# Fitting a nanobody to a DUF4252 domain-containing protein

How does a binder cover hydrophobic side chains when acidic groups and an exposed strand backbone lie beside them? Burying nonpolar surface is favorable, but polar groups that lose their water need new partners. This is the problem posed by our site on a DUF4252 domain-containing protein from Cytophagales.

The target sequence: MKKLFPIFLMFWLITLSSFESESVNYEQITFDFFVSDILATDFKNVTSFEFKGKTENSYATLGKFKFCLSPEEKLGTIIESAIKGVKSNEKRIEFKDIEGLKITDFQRSKSDRLFVYPSLHVADNHYVFLLFRNKEQAIKYVFELTPEGDILRSCKLD

The starting binder, a nanobody (VHH): QVQLVESGGGLVQAGGSLRLSCAASRRTSSISAMAWFRQAPGKEREFVAKISWYGGITTYGDSVKGRFTISRDKGKNTVYLQMDSLKPEDTAVYYCAAYVVPVGNSFEPYETYWGQGTQVTVSS

Structure prediction before any mutation:
Amino acid sequence: MKKLFPIFLMFWLITLSSFESESVNYEQITFDFFVSDILATDFKNVTSFEFKGKTENSYATLGKFKFCLSPEEKLGTIIESAIKGVKSNEKRIEFKDIEGLKITDFQRSKSDRLFVYPSLHVADNHYVFLLFRNKEQAIKYVFELTPEGDILRSCKLD
Amino acid sequence: QVQLVESGGGLVQAGGSLRLSCAASRRTSSISAMAWFRQAPGKEREFVAKISWYGGITTYGDSVKGRFTISRDKGKNTVYLQMDSLKPEDTAVYYCAAYVVPVGNSFEPYETYWGQGTQVTVSS
């Protein structure tokens, strides 16, 4: 009986660890996609940018935008409403140095900056917003992901 | 455009192993995930395995879980399917798929690209 309790507790901890390791980190997936594909395509001259290493805790800094769905699609309106009042714990984003690219913490410069916003669960899917800005421009992105973390759709926002 | 080239198919005895490869073209961008499907004669195409390209999260069909392992090498734009403990029921044409997401001013869905397929035959 007493030895079964330690075995039961170990099994429970193993089960919890396996469940947590299978959790989908939608913000991390989106960050990796941005760095590997979007940055190289849309910002070819960028050799460094600043990133605080974690997600935002709200959408306050995203600013105004026009969603890239047609007016007939209710999904855009639902997402725009859902981002209001979002408060989330900051989530750490892991990254490695990429050849020819340096990612540093925020400094008091006018360098390019990346902001990663907390994911939204709307209907069956998840949505992640990014903001990439400098002193000349701000480009906003939205990504739609399956529960399994596959990017289904994306676009630049106005 | 994404071009996919499968390799590694062949004839193997039951209980054996094969490793399939699928290389995506070097001009590839915006791959979200890659997958393997299979189709046996007279049957519907069946999902085998998928890997999220950036997250590395794997998903398996029930009939292959525990026997097949999907992996990728992002540097080579290549996905692999390690097939162990092969059964005659695994006999099929195996297709590689890539899910590619365009990034533009409209919320366009991903596009799916398919390879030509590679035959796997498992004999008793």
């Amino acid at each position: 009986m007493k030895k079964l309790f330690p075995i039961f507790l170990m099994f429970w901890l193993i089960t919890l660890s396996s469940f947590e390791s299978e959790s989908v980190n939608y913000e991390q997936i989106t960050f990796d996609f941005f760095v590997s594909d979007i940055l190289a395509t849309d910002f070819k001259n960028v050799t460094s940018f600043e990133f605080k290493g974690k997600t935002e805790n709200s959408y306050a800094t995203l600013g105004k935008f026009k969603f890239c769905l047609s007016p007939e699609e209710k999904l855009g309106t639902i997402i725009e409403s859902a981002i209001k009042g979002v408060k989330s714990n900051e989530k750490r984003i892991e990254f490695k140095d990429i050849e020819g690219l340096k990612i540093t913490d925020f400094q008091r410069s006018k360098s390019d900056r990346l902001f990663v916003y907390p994911s939204l669960h709307v209907a069956d899917n998840h949505y992640v917003f990014l903001l990439f800005r400098n002193k000349e421009q701000a480009i906003k992105y939205v990504f739609e992901l399956t529960p399994e973390g596959d990017i289904l759709r994306s676009c630049k926002l106005d | 455009q994404v071009q996919l080239v499968e390799s590694g198919g062949g004839l193997v005895q039951a209980g054996g192993s094969l490793r399939l490869s699928c290389a995506a073209s070097r001009r590839t961008s915006s791959i979200s995930a890659m997958a393997w499907f299979r189709q046996a004669p007279g049957k519907e195409r069946e999902f085998v395995a998928k890997i999220s390209w950036y997250g590395g999260i794997t998903t398996y069909g029930d009939s292959v879980k525990g026997r097949f392992t999907i992996s990728r090498d992002k540097g080579k734009n290549t996905v692999y399917l390690q097939m162990d403990s092969l059964k005659p029921e695994d006999t099929a044409v195996y297709y590689c798929a890539a899910y590619v997401v365009p990034v533009g001013n409209s919320f366009e869905p991903y596009e799916t690209y398919w390879g030509q397929g590679t035959q796997v035959t498992v004999s008793s």

Numbering is sequential along each chain and follows no antibody scheme. All structures and outcomes here are computed predictions, with no experimental check.

At the start, the binder's CDR1 loop meets target Phe33 and Ile151, while CDR2 reaches target Asp37 and Asp150. CDR3 hydrogen-bonds along the target strand from Leu152 to Lys156. Each round alters the running best, initially this starting design.

## Round 1: Tyr54Phe and Ile57Phe

The binder bearing Tyr54Phe and Ile57Phe, both in CDR2, is predicted to stick to the target about as well as the running best. Phe54 lacks the hydroxyl that bonds to target Asp37, but keeps its packing on target Asp32, Phe33 and Ser36 and adds Ile29. Phe57 retains target Val24 and adds Glu148. Either the hydrogen bond matters little or the new packing offsets its loss. Neither change is kept.

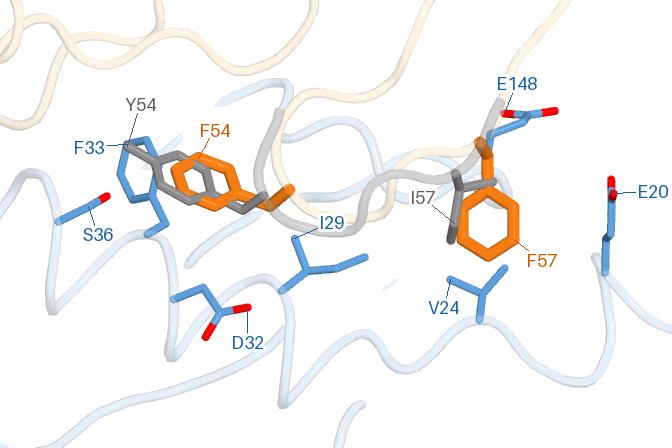
Tyr54Phe and Ile57Phe, with old side chains gray, new ones orange, and target residues including Val24, Phe33 and Glu148 blue. In every panel, a dashed line is a polar contact in that particular model; the discussion ignores those that don't recur across predictions.

## Round 2: Ser32Ile and Tyr110Phe

For the variant with Ser32Ile and Tyr110Phe, predicted binding is far weaker than that of the running best. In CDR1, Ser32 hydrogen-bonds to the backbone of target Ile151, and in CDR3, Tyr110 pairs backbone to backbone with target Leu152. The variant cannot be placed reliably and is dropped. Losing the serine hydroxyl is a plausible cause, though the changes are not separated.

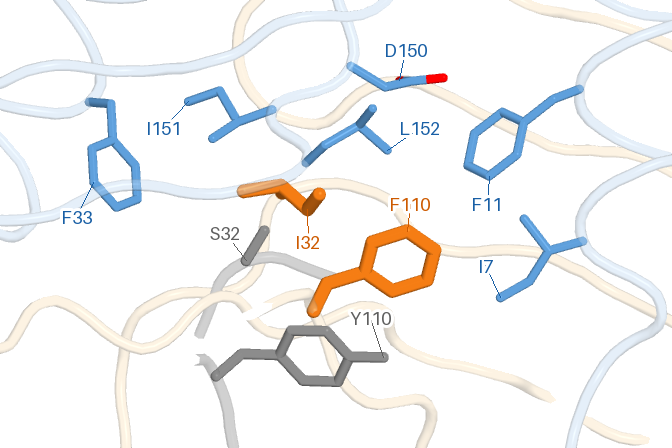
Ser32Ile and Tyr110Phe, with target Phe33, Ile151 and Leu152.

## Round 3: Ser52Asp and Tyr54Asp

Together, Ser52Asp and Tyr54Asp greatly weaken predicted binding. The original CDR2 residues hydrogen-bond to target Asp150 and Asp37, respectively. No dependable pose emerges for the variant, but putting carboxylates opposite carboxylates probably turns attraction into repulsion. The running best stands.

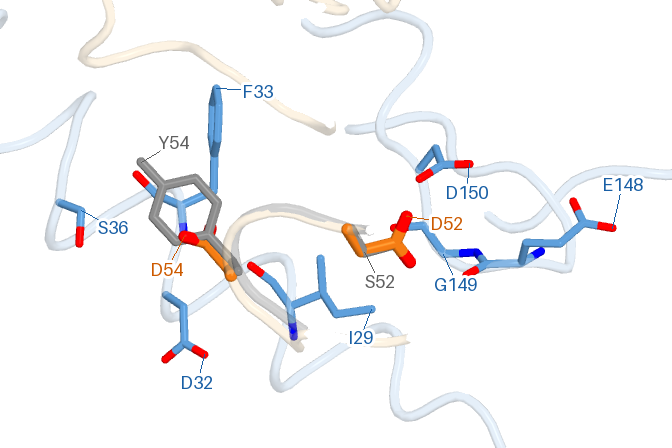
Ser52Asp and Tyr54Asp laid onto the earlier pose, with target Asp32, Phe33, Glu148 and Asp150.

## Round 4: Ser30Ile

Carrying Ser30Ile, the binder is expected to bind far worse than the running best. Ser30 of CDR1 rests against target Phe33, whereas the isoleucine variant has no well-defined placement. Despite the aromatic neighbor, a branched, nonpolar side chain may fit poorly so near target Asp37. The change is discarded.

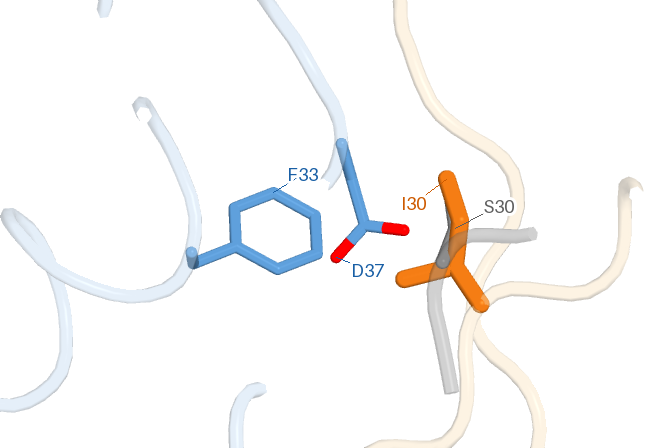
Ser30Ile, with target Phe33 and Asp37.

## Round 5: Gly55Leu, Thr59Phe and Pro102Arg

Introduced into the running best, Gly55Leu, Thr59Phe and Pro102Arg produce a large loss in predicted binding. In CDR2, Gly55 only grazes target Ile29 and Thr59 has no lasting contact, while the backbone of CDR3 Pro102 bonds to target Ser154. The variant's pose is uncertain. Leucine might crowd the interface, or losing proline might loosen CDR3, but no single change can be blamed. None is kept.

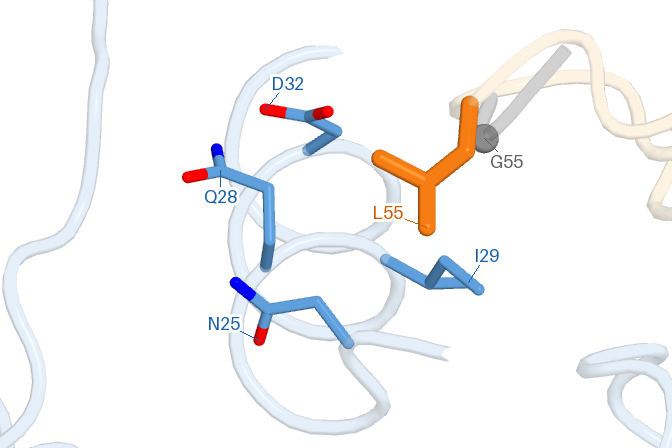
Gly55Leu laid onto the earlier pose, with target Asn25, Gln28, Ile29 and Asp32.

## Round 6: Gly55Ser, Ile57Val and Phe107Trp

The binder bearing Gly55Ser, Ile57Val and Phe107Trp is predicted to stick better than the running best. Ser55 packs against target Ile29 and adds a hydrogen bond to the backbone of Glu148. Val57 trades target Val24 for Glu148.

In CDR3, Trp107 occupies the same target pocket as phenylalanine, lined by residues including Phe67, Tyr127 and Val142, and exchanges Leu69 for Glu72. Binder Tyr54 also switches from packing to hydrogen bonding with target Ser36. The larger ring and the serine's bond are both plausible contributors, but their effects are not isolated. All three changes go forward.

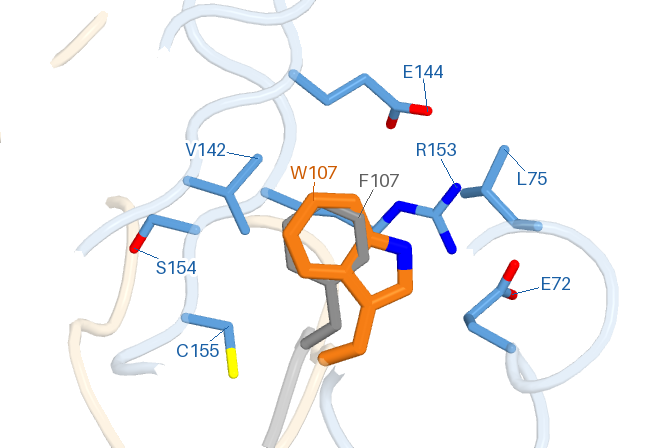
Phe107Trp, with target Glu72, Leu75, Val142, Glu144 and Arg153.

## Round 7: Thr28Val and Pro109Trp

For the variant with Thr28Val and Pro109Trp, computed binding is on par with that of the running best. In CDR1, Val28 loses threonine's faint contact with target Asp37. In CDR3, Trp109 keeps proline's contact with target Arg153 and adds Leu152. The extra packing brings no evident net benefit, and neither change is retained.

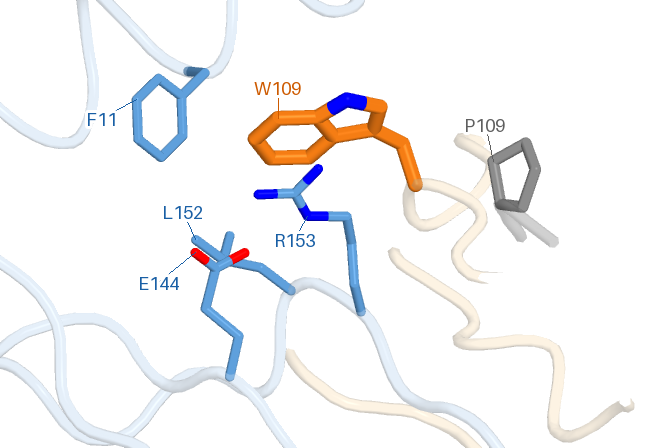
Pro109Trp, with target Phe11, Glu144, Leu152 and Arg153.

## Round 8: Ser29Lys and Val100Ile

Ser29Lys and Val100Ile together strengthen predicted binding. Where Ser29 of CDR1 only brushes target Asp37, lysine lies against it. Charge attraction may help, although no salt bridge appears. CDR3 position 100 makes no persistent target contact before or after, so any effect there is probably indirect. Binder Tyr54 loses its bond to target Ser36. Both changes join the running best.

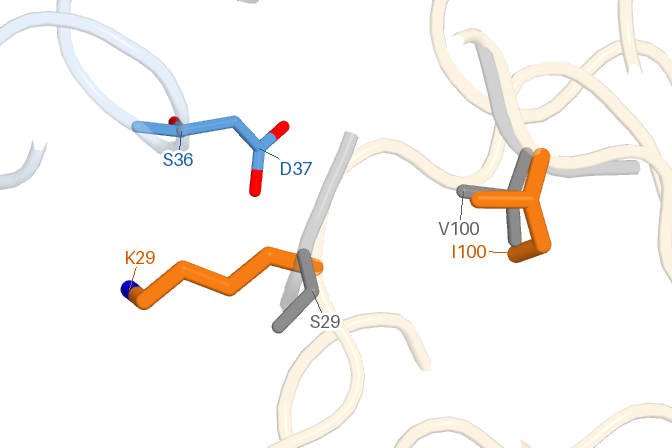
Ser29Lys and Val100Ile, with target Ser36 and Asp37.

## Round 9: Ser32Thr and Val101Ile

Carrying Ser32Thr and Val101Ile, the binder is predicted to bind worse than the running best. Thr32 preserves serine's contacts with target Ile151. In CDR3, Ile101 keeps target Ile151 but trades Arg153 for Leu152. Binder Tyr54 regains its bond to target Ser36, while binder Pro102 loses its bond to target Ser154. Added bulk may disturb the fit along the strand, and the pair is set aside.

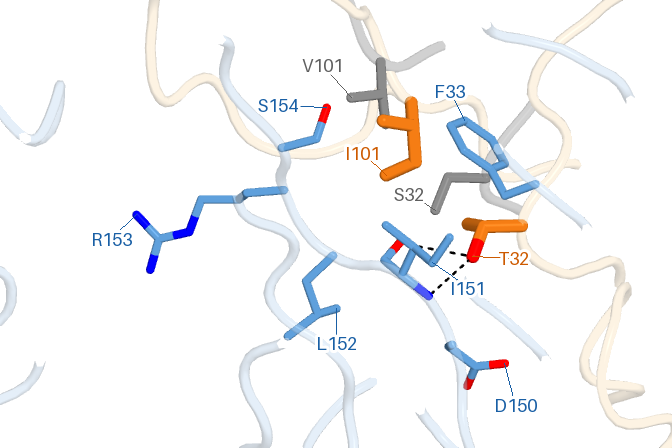
Ser32Thr and Val101Ile, with target Ile151, Leu152, Arg153 and Ser154.

## Round 10: Ser32Asn and Val101Ile

Introduced into the running best, Ser32Asn and Val101Ile produce a large loss in modelled binding. Asn32 still bonds to target Ile151 and also touches Asp150, and Ile101 shifts as before. Binder Ser30 and Tyr54 gain bonds to target Asp37 and Ser36, but binder Val103 leaves target Ile38.

Only position 32 differs from the previous variant, so asparagine fares worse than threonine in this setting, perhaps because its larger amide fits awkwardly. Neither change is kept.

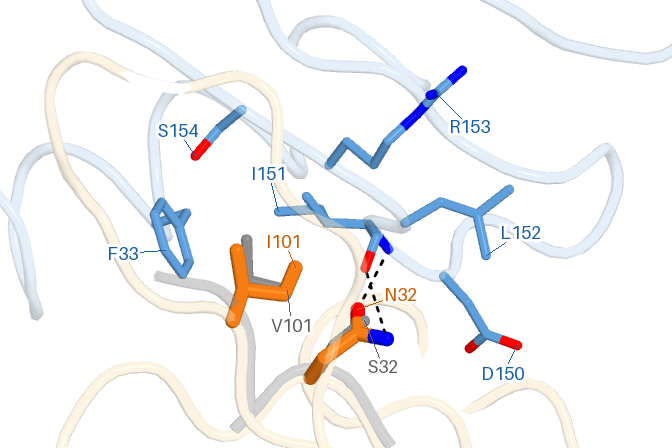
Ser32Asn and Val101Ile, with target Asp150, Ile151, Leu152 and Arg153.

## Round 11: Val103Trp

The binder bearing Val103Trp is expected to stick about as well as the running best. This CDR3 position keeps target Ile38 but gives up Tyr141 and Lys156 for packing on Thr41 and a hydrogen bond to Asp42. Binder Tyr54 again bonds to target Ser36. The gains and losses seem to balance, and valine stays.

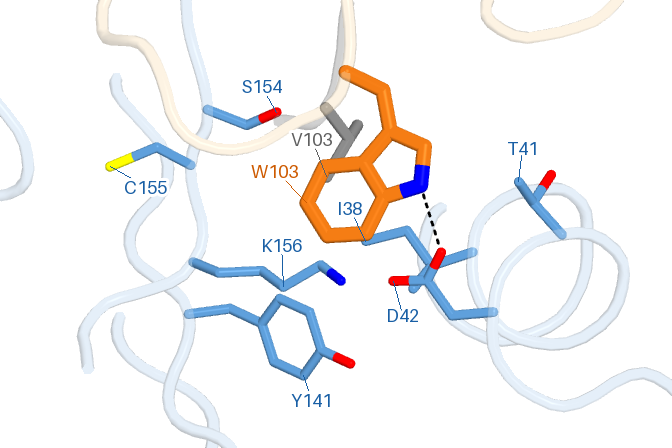
Val103Trp, with target Ile38, Thr41, Asp42 and Tyr141.

## Round 12: Tyr54Lys

For the Tyr54Lys variant, predicted binding is far weaker than that of the running best. Lysine keeps target Ile29 and Phe33, loses Asp32, bonds to Ser36 and turns the Asp37 hydrogen bond into a salt bridge. Binder Ser52 gains a bond to the backbone of target Glu148. These polar gains apparently cannot replace a broad, rigid ring lying against the helix. Tyrosine stays.

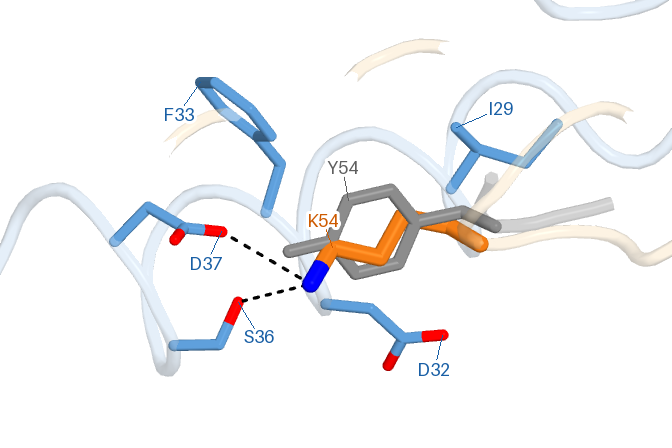
Tyr54Lys, with target Ile29, Asp32, Phe33, Ser36 and Asp37.

## Round 13: Ser32His and Ser52Val

Ser32His and Ser52Val together sharply weaken computed binding. The serines bond to the target's Ile151 backbone and to Asp150, respectively, and the variant settles into no trustworthy pose. Histidine needs more room and valine's side chain cannot hydrogen-bond, so either could be responsible. Both are dropped.

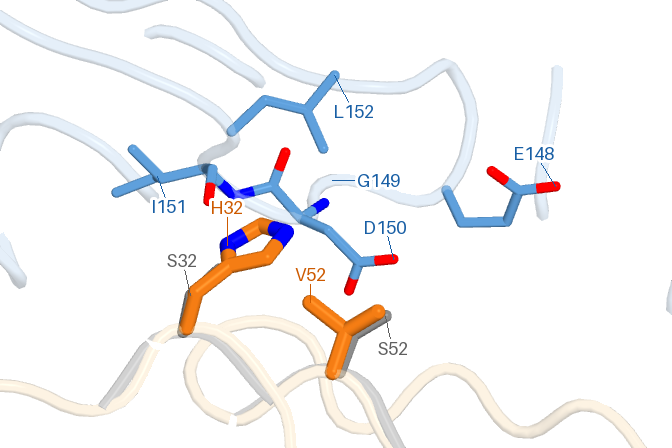
Ser32His and Ser52Val laid onto the earlier pose, with target Glu148, Asp150 and Ile151.

## Round 14: Ser106Leu

Carrying Ser106Leu, the binder is predicted to bind much like the running best. Ser106 of CDR3 skims target Cys68, Ser154 and Cys155, whereas leucine rests on target Leu69. This hydrophobic contact may be too peripheral to matter, and the change is not adopted.

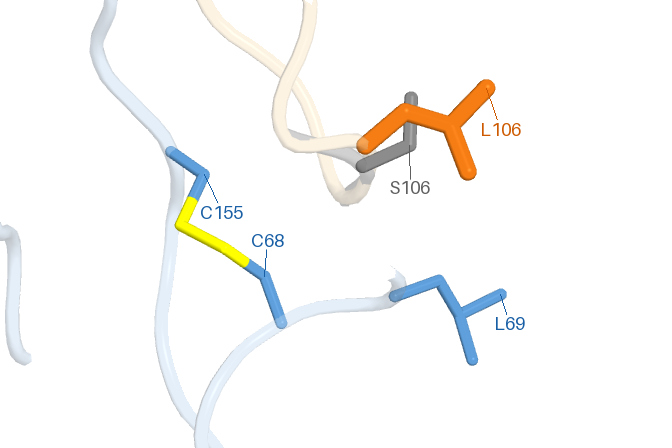
Ser106Leu, with target Cys68, Leu69 and Cys155.

## Round 15: Ser30Asn

Introduced into the running best, Ser30Asn produces a gain in predicted binding. Like serine, Asn30 packs against target Phe33 and bonds through its backbone to Asp37, so its own contacts do not explain the gain. Elsewhere, the backbone of binder Trp107 acquires a bond to target Arg153, which may reflect a subtle reseating. The change is carried forward.

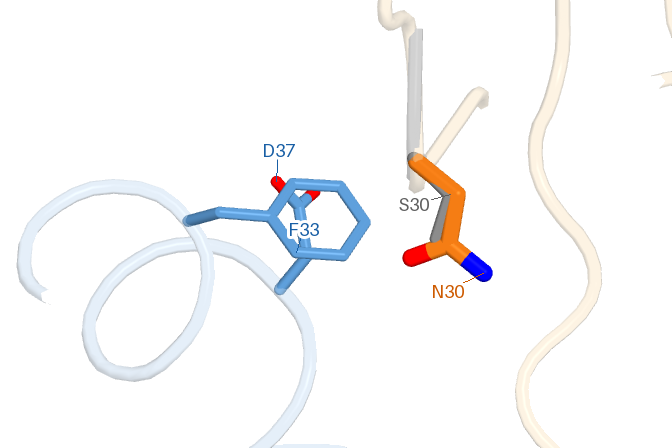
Ser30Asn, with target Phe33 and Asp37.

## Round 16: Ser32Phe

The binder bearing Ser32Phe is predicted to stick worse than the running best. The ring spreads over target Asp150, Ile151 and Leu152 but forfeits the bond to the Ile151 backbone. Binder Val101 gains target Phe33, while target Arg153 loses its bond with binder Trp107 and its packing with binder Pro109. This isolated change suggests that a small hydroxyl suits the position better than extra surface does. Serine stays.

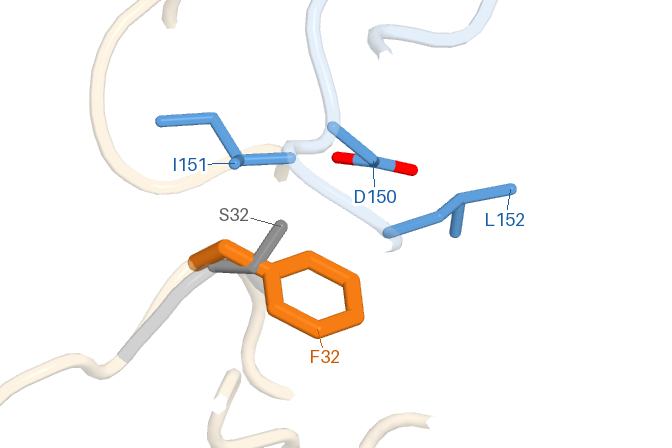
Ser32Phe, with target Asp150, Ile151 and Leu152.

## Round 17: Val101Pro, Val103Leu and Trp107Phe

For the variant with Val101Pro, Val103Leu and Trp107Phe, modelled binding is far weaker than that of the running best. Pro101 loses target Arg153, and Leu103 trades target Phe33 and Tyr141 for Ser154. Phe107 no longer reaches target Leu75, and its backbone bond moves from Arg153 to Cys68. Poorer packing across CDR3 is a likely cause, though each change's share is unknown. None is kept.

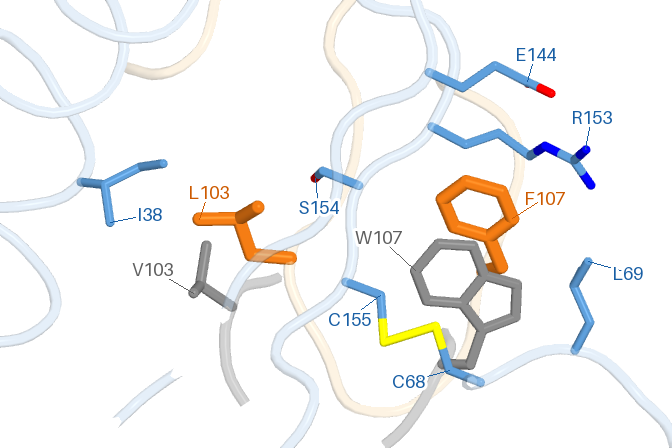
Trp107Phe and Val103Leu, with target Ile38, Cys68, Arg153 and Ser154.

## Round 18: Glu111Lys

Glu111Lys leaves predicted binding essentially unchanged. Neither side chain at this CDR3 position stays in contact with the target, which probably explains why reversing the charge matters so little. Glutamate is retained.

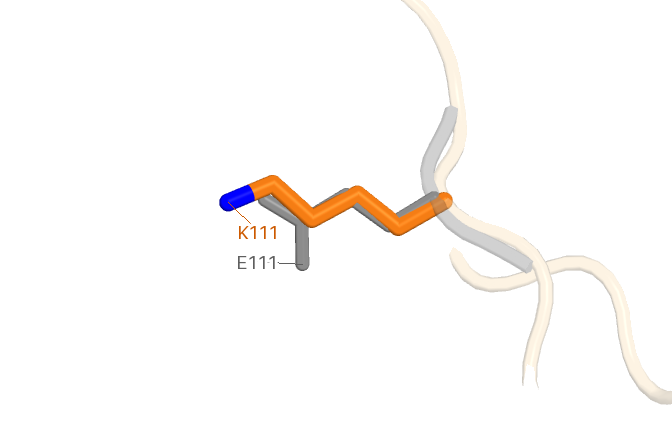
Glu111Lys, with no target residue close enough to be drawn.

## The final design

The overall best is the design from round 15, carrying Ser29Lys, Ser30Asn, Gly55Ser, Ile57Val, Val100Ile and Phe107Trp. It is predicted to bind far better than the starting design, and its interface is modelled with confidence.

Its sequence: QVQLVESGGGLVQAGGSLRLSCAASRRTKNISAMAWFRQAPGKEREFVAKISWYSGVTTYGDSVKGRFTISRDKGKNTVYLQMDSLKPEDTAVYYCAAYIVPVGNSWEPYETYWGQGTQVTVSS

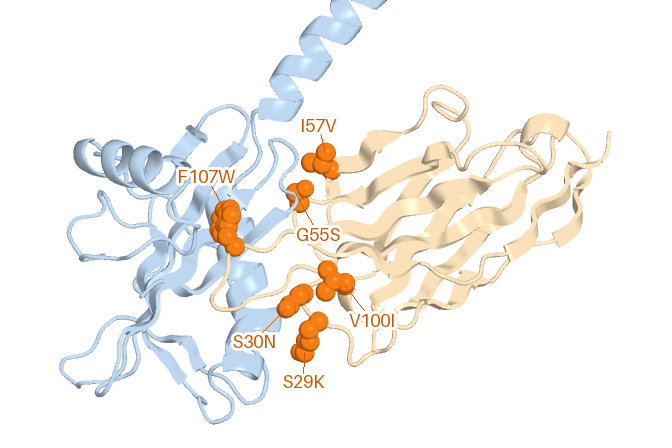
The final complex, with the target pale blue, the binder pale orange and side chains that differ from the start as orange spheres.

## What this target wants from a binder

The predictions favor a CDR3 that follows the target strand, with the backbones of binder Pro102, Gly104 and Tyr110 bonding to target Ser154, Lys156 and Leu152. A large aromatic at binder position 107, tryptophan in the best design, fills the pocket around target Phe67, Tyr127 and Val142. Valines at 101 and 103 supply hydrophobic packing, and 103 also tolerates tryptophan.

In CDR1 and CDR2, the favored pattern is an aromatic ring at 54 amid polar partners. Serines at 32, 52 and 55 bond to the target's Glu148 to Ile151 stretch, and binder Lys50 forms a salt bridge with target Asp150. Asparagine is the best residue tried at 30. Lysine at 29 may complement target Asp37, though it is never tested alone.

The predictions argue against enlarging binder Ser32, placing isoleucine at 30, trading the ring at 54 for a charge, or making 52 and 54 both acidic. Extra contacts alone are a poor guide here, since a variant can gain packing or even a salt bridge and still lose predicted binding strength.